# Substitutions at the interface of a minibinder and a DUF1573 protein

The binder covers a surface of two kinds: a group of strands and loops rich in polar and charged side chains, and a largely hydrophobic segment near the amino terminus. Both belong to the target, a DUF1573 domain-containing protein from Flavobacteriia. The binder has 91 residues and presents two helices joined by a loop. Every structure and outcome here is predicted, and none is measured.

Target sequence: MKKLLFIGAFAFVGLGFLSAQEIELSESTVDLGNVKLGGKAIATVKVKNTGDKPLIISEAKASCGCTVPKYPKEPIAPGKSADMTVEYTTTSKAGAFNKTVTLSSNAVTEGRKIFRIKGVVE

Starting binder sequence: SLLEKAIKILIIAIKIQRKILKIKEKKLKILKYLLPIAKKEYKYYAAQGYDDAADYYQKVWNKHNKTKRLIEQYKKLIAAQIIATIILKNQ

In silico complex, binder last:
């Protein structure tokens, strides 16, 4: 009886054990507005774990060297958030910009999550 | 009896999950075909400064990765259910 209930519970728990860690950003795109030529700008985005297992960010890769992401290295507990910052350093060229950062994590649905910064260098 | 009902439920669950697994494996085949195409398209347009192709490539990659993970989870679940069925039949 006890072994039957334990084995049965193990088998039926399998129907729900597909839960996982998931990632959500407070914003997918940040408009930095006007950034002076020769200056820097910083965007801050909250990274939330909307799943039920720890979220671990392994990499943040920018589309250019002008964009430097700093992501939380510690696991993000279920339901919790941590800050990511992205520093944009202007180049010698004025004009509009739109840069991407790809966050790689153990999230199941979006193991690669795109975040963008945009604005105008003046 | 409760034992016989539990065995019947496990057999039905295994059958259903094998059918779902087969559908996921067909989806994975399609994604394996699309992934290198999407990557090549992204690289071509990204080299010209167009980042919009990144969304499609990363979406295909995410679907491929999720489908792979689900297939492995379904295989493990089915294996555990088969073992449980054998144990229950032998008491």

Each design is compared with the parent sequence, the best variant up to that point. Residues belong to the binder unless identified as the target's.

## The connecting loop and the first half of helix 2

Introducing D51K into the binder greatly decreases its predicted affinity. In the loop, D51 lies at the edge of contact with target S63, N98, T100 and R116, whereas the lysine variant cannot be placed reliably. Repulsion from target R116 is one possible cause.

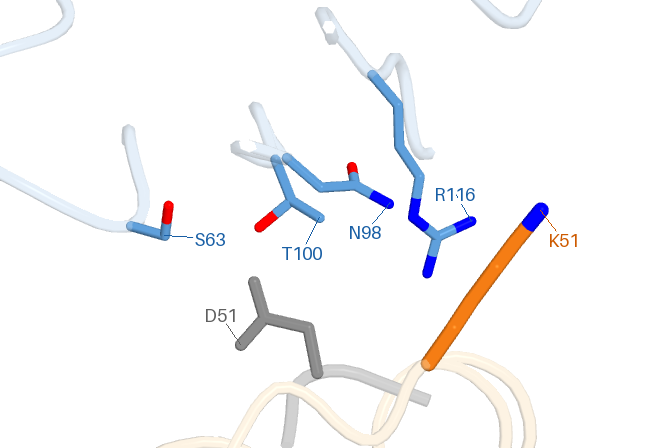
D51K, overlaid on the parent's pose near target S63, N98, T100 and R116, with the old side chain gray, the new one orange and target residues blue. The close-ups each come from a single predicted structure, whose polar contacts are dashed; the description keeps to bonds found in a majority of the models.

With N62S, modelled binding falls far below that of the parent sequence. N62, in helix 2, rests against target E110 and hydrogen-bonds to the backbone of target G111 and R112. Serine is probably too short to do likewise, although the variant yields no trustworthy structure.

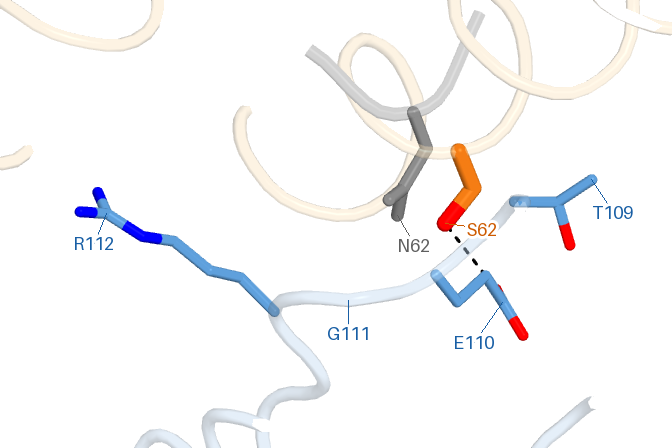
N62S beside target T109, E110, G111 and R112.

Q58N is a predicted improvement and is carried forward. The shorter amide gives up packing against target I114, keeps its hydrogen bond to target R112 and adds one to target T102. D51 also gains a hydrogen bond to target S63 and contact with target N98 and K99, suggesting that the binder settles closer to the strands.

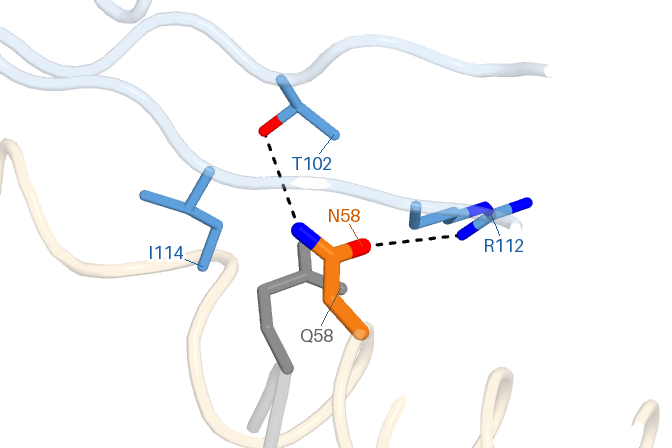
Q58N with target T102, R112 and I114.

Introducing D55A and Y57E into helix 2 decreases predicted affinity. Position 55 loses its salt bridge to target R116, which pairs with D52 instead, and E57 forms one with target R112, which tyrosine only grazed. D51 loses its new contacts, which may outweigh these gains, but neither substitution can be blamed alone.

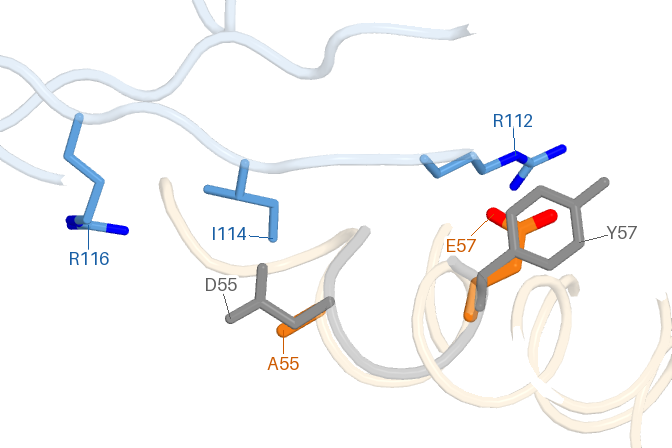
D55A and Y57E with target R112, I114 and R116.

Y57S with N65F sends computed binding sharply down. Position 57 remains marginal to target R112, while F65 replaces a hydrogen bond to the backbone of target V108 with packing against that residue. N58 also loses its hydrogen bond to target R112. Lost polar pairing may explain the cost of the combination.

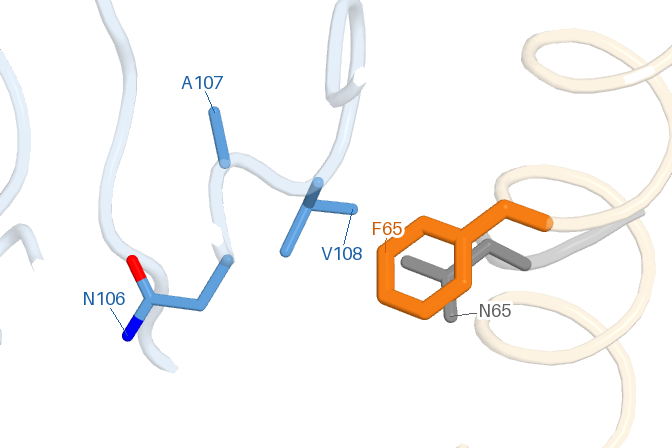
N65F near target N106, A107 and V108.

## Contacts along both helices and the loop

Together, Q17N and D55V are a predicted improvement, and both enter the parent sequence. In helix 1, Q17 has no stable partner, but N17 hydrogen-bonds to the backbone of target F12, and nearby A13 and I16 come to rest on target A11 and V13. V55 trades the salt bridge with target R116 for hydrophobic contact with target I114, while D52 takes over the arginine. Either site could supply the benefit.

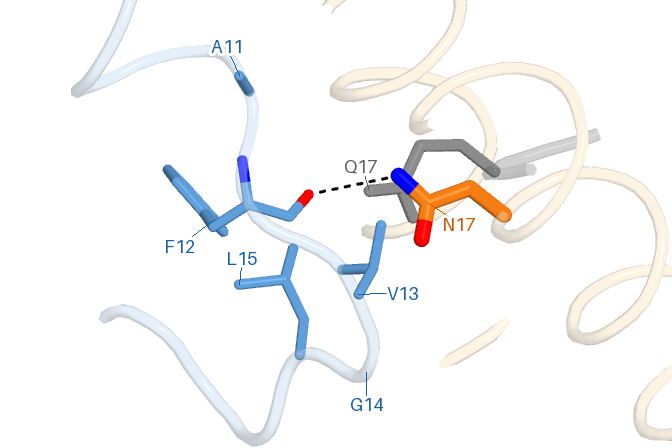
Q17N alongside the target loop from A11 to L15.

Introducing K66H leaves predicted affinity about the same, so the parent sequence stands. Lysine and histidine both lie against target T109. Farther along helix 2, Q73 and Y74 gain packing while Y74 loses a hydrogen bond to the backbone of target L15, apparently an even exchange.

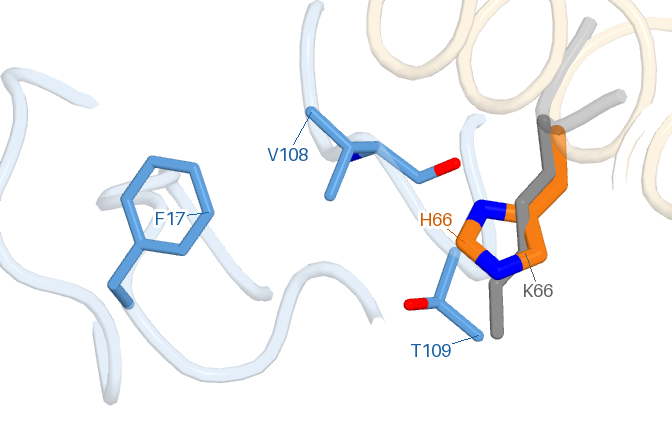
K66H with target F17, V108 and T109.

With A6G and D52L, modelled binding is down. G6 retains little of alanine's contact with target I7, and L52 cannot form the salt bridge to target R116. The missing charge is a plausible cause, though glycine may also destabilize helix 1.

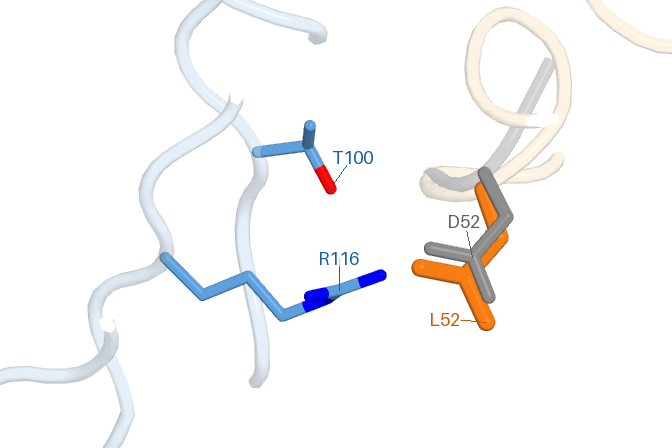
D52L near target T100 and R116.

N58L with Q91E is a large predicted setback. Leucine fits against target T102, R112 and I114 but cannot hydrogen-bond to the threonine, and D51 loses contacts with target S63 and K99. At the binder's end, E91 turns a hydrogen bond with target K3 into a salt bridge. The losses along the strands seem the likelier cause, although the substitutions are not separated.

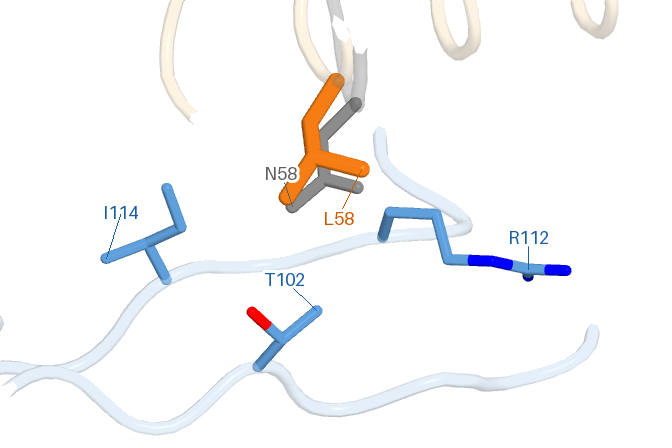
N58L among target T102, R112 and I114.

Introducing Y57D decreases expected affinity. Aspartate makes a salt bridge with target R112 where tyrosine has only a glancing contact, so the contacts do not explain the decline. An added charge pair need not be a net gain.

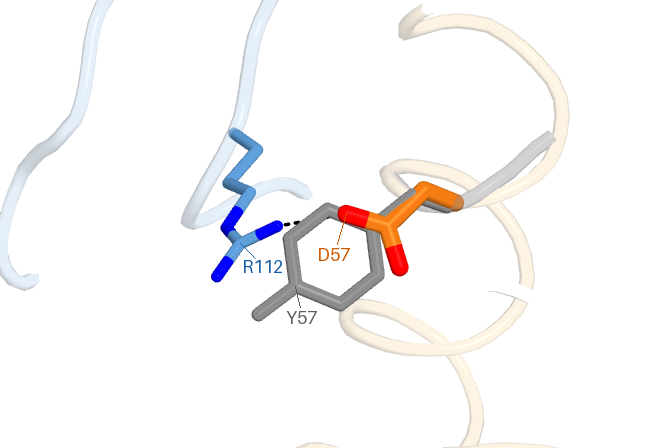
Y57D beside target R112.

## The target's loops and neighbouring strands

Combining K66H with R69S moves computed binding up, and both are kept. H66 maintains contact with target T109, while S69 gives up most of arginine's packing against target F17 and V108. Because K66H alone is neutral on the same parent, R69S appears to make the difference, perhaps by removing a charge from hydrophobic surroundings.

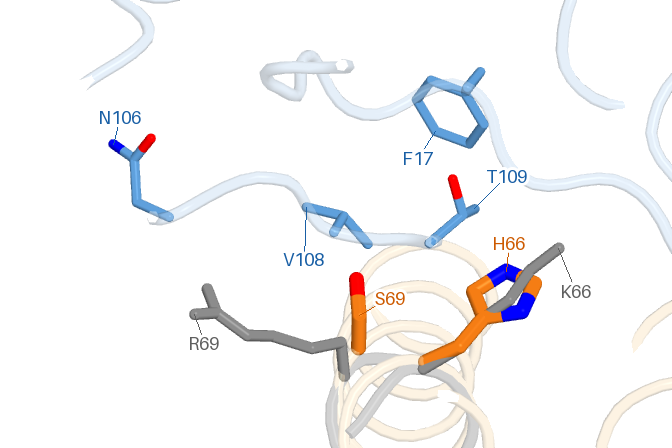
R69S and K66H with target F17, N106, V108 and T109.

The pair H66F and L77Q is a predicted setback. F66 extends its contact from target T109 to V108, whereas Q77 only brushes target F12, against which leucine packs. Y57, which rests on target R112 in this parent, loses that contact. This design alone cannot assign the cost.

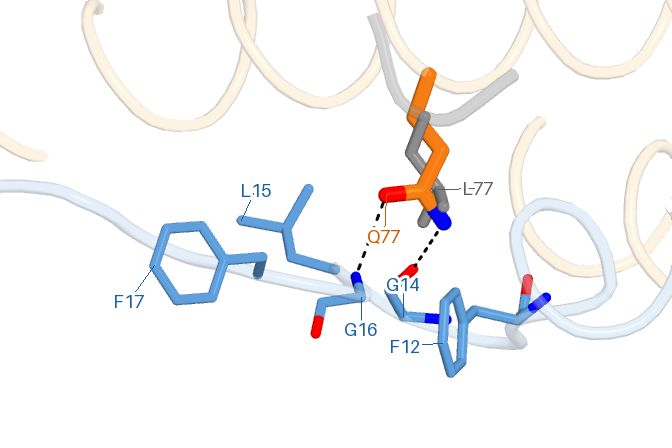
L77Q, made together with H66F, near target F12 and G14 to F17.

Introducing D52T greatly decreases predicted affinity. Threonine scarcely reaches target T100 and R116, the salt bridge disappears, and Y57 and N65 lose contacts too. As a single substitution, it supports the inference that the loop needs a negative charge opposite target R116.

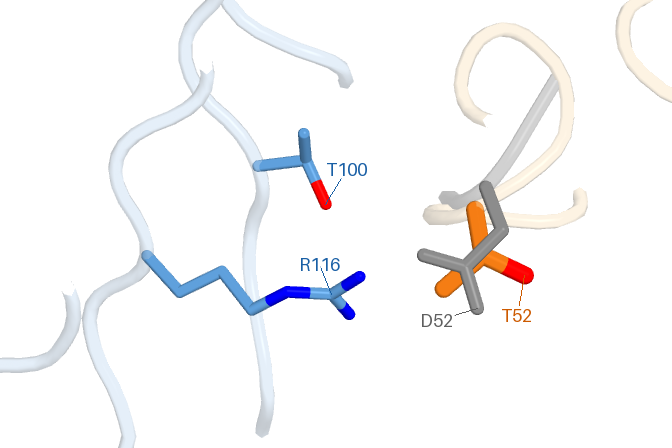
D52T with target T100 and R116.

With L77Q alone, modelled binding is essentially flat, and leucine stays. Glutamine packs against target F12 as leucine does. The earlier setback therefore seems to require H66F, alone or in combination.

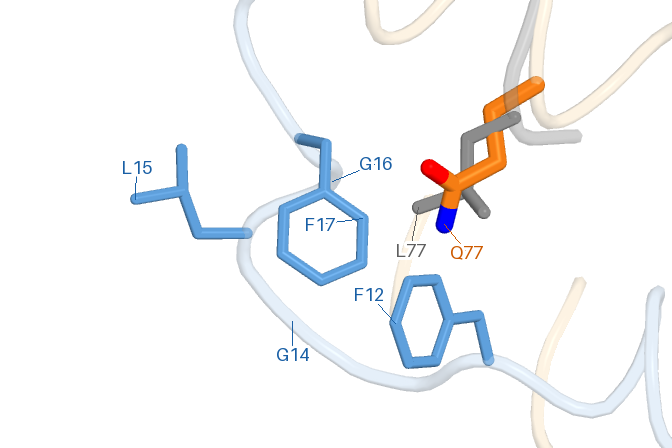
L77Q beside target F12 and G14 to F17.

S69F is a predicted improvement and joins the parent sequence. Serine hardly meets target V108, but phenylalanine lies against both target V108 and A20. L10 and H66 also gain packing, although N65 loses its hydrogen bond to the target backbone. Phenylalanine thus outranks serine, which appears preferable to arginine, as would suit a nonpolar patch that accepts bulk but disfavors charge.

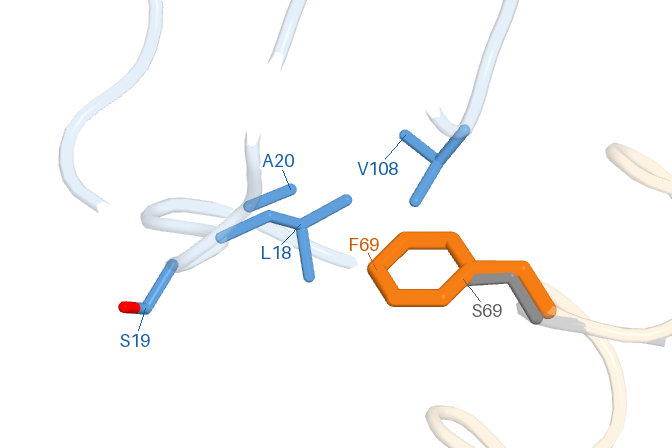
S69F with target L18, S19, A20 and V108.

Introducing Y50H and N62E greatly decreases expected affinity, and the binder's position becomes uncertain. Y50 makes only slight contact with target S63, whereas N62 hydrogen-bonds to the backbone of target G111 and R112. Glutamate lacks the amide donor and would bring a negative charge near target E110. That explanation agrees with N62S, though Y50H may contribute.

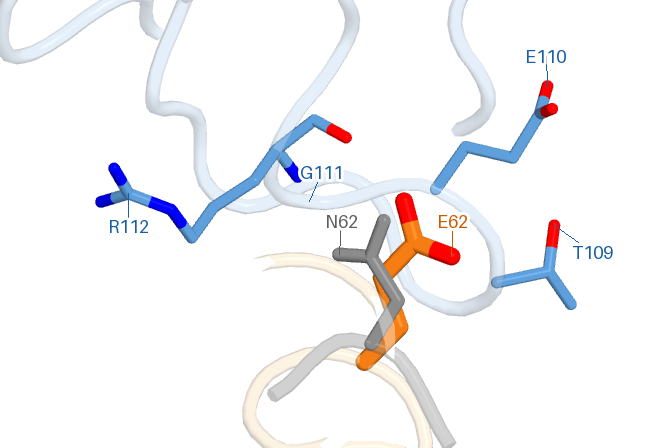
N62E near target T109, E110, G111 and R112.

With D52E and N58Y, computed binding drops below that of the parent sequence. E52 preserves the salt bridge to target R116. Y58 covers target T102, R112 and I114 without asparagine's hydrogen bonds, and Y57 loses its packing. The resemblance to N58L points to position 58 without isolating it.

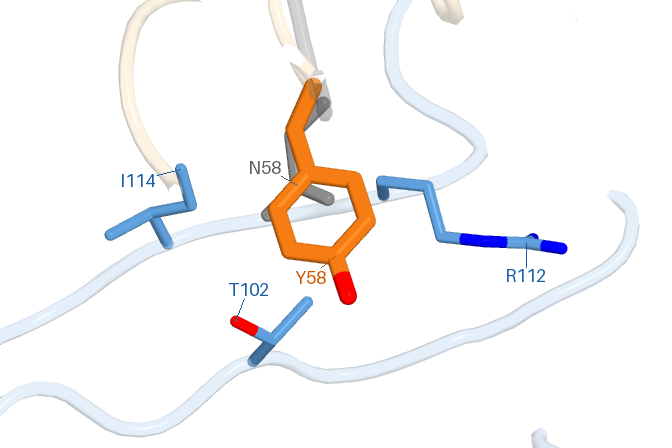
N58Y with target T102, R112 and I114.

## The target's amino-terminal helix

L10K with Q81N is predicted to be neutral and is not retained. In helix 1, position 10 exchanges contact with target I7 and A11 for target F10. In helix 2, the shorter N81 loses glutamine's hydrogen bonds to the backbone of target F10 and F12. The contacts do not reveal why this costs so little.

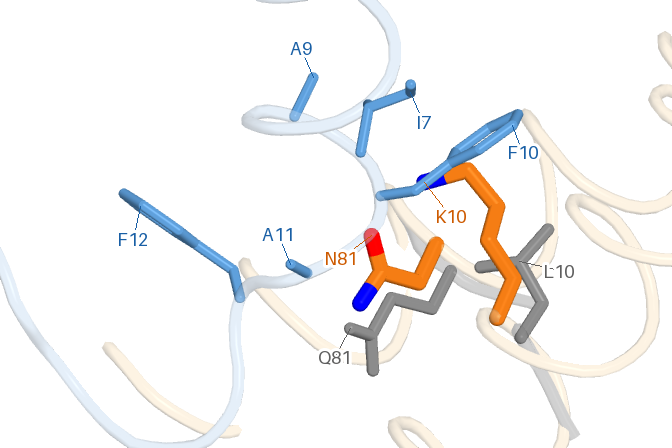
L10K and Q81N with target I7 and A9 to F12.

Introducing A84I leaves predicted affinity about unchanged, and alanine stays. A84 contacts target F6, while isoleucine meets target F10 as A80 and Q81 lose touch with it. The larger side chain appears merely to redistribute hydrophobic contact.

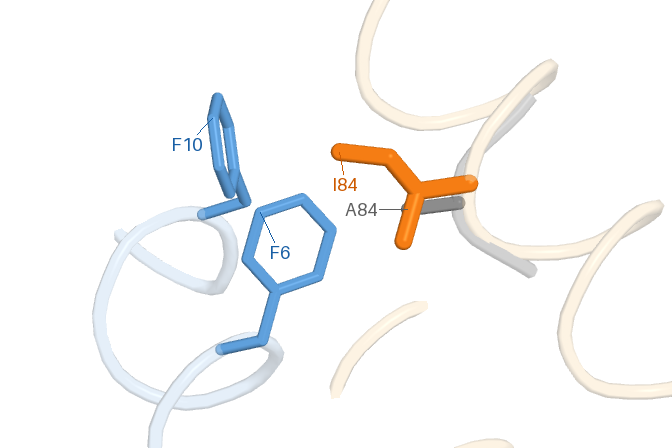
A84I near target F6 and F10.

## The whole interface

The best design carries Q17N, D55V, Q58N, K66H and R69F, and its predicted binding is far better than that of the starting sequence.

Final binder sequence: SLLEKAIKILIIAIKINRKILKIKEKKLKILKYLLPIAKKEYKYYAAQGYDDAAVYYNKVWNKHNHTKFLIEQYKKLIAAQIIATIILKNQ

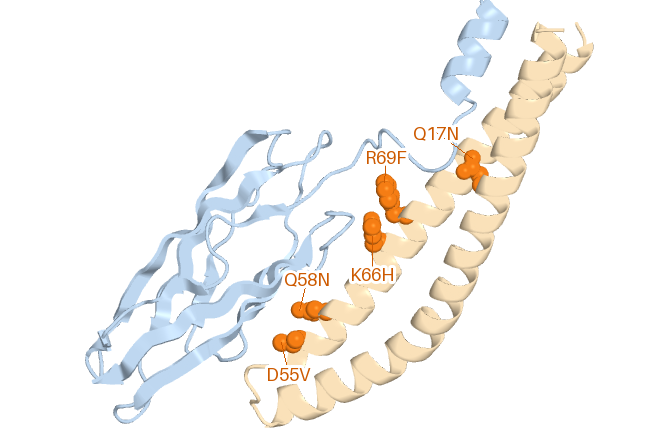
The final complex, with the target pale blue, the binder pale orange and side chains that differ from the start shown as orange spheres.

Along the target's strands and adjoining loops, the predictions favor acidic residues and short amides. D51 pairs with target S63 and K99, and D52 with target R116. N58 hydrogen-bonds to target T102 and R112, and N62 to the backbone of target G111 and R112.

Around this polar core, the favored design places valine at 55 against target I114, tryptophan at 61 against target G111 and R112, and phenylalanine at 69 against target A20 and V108. Both helices cover the target's amino-terminal segment with mostly nonpolar side chains, while N17 bonds to its backbone. Positions 10, 77, 81 and 84 appear more tolerant of change.

The predictions argue against reversing the charge at 51, removing it at 52, or replacing asparagine at 62. Designs with an acid at 57, a bulky side chain at 58, or phenylalanine at 65 or 66 also fare worse, although most of that evidence comes from paired substitutions. Overall, the predictions favor preserving the polar core and adding hydrophobic bulk where a nonpolar patch is left uncovered.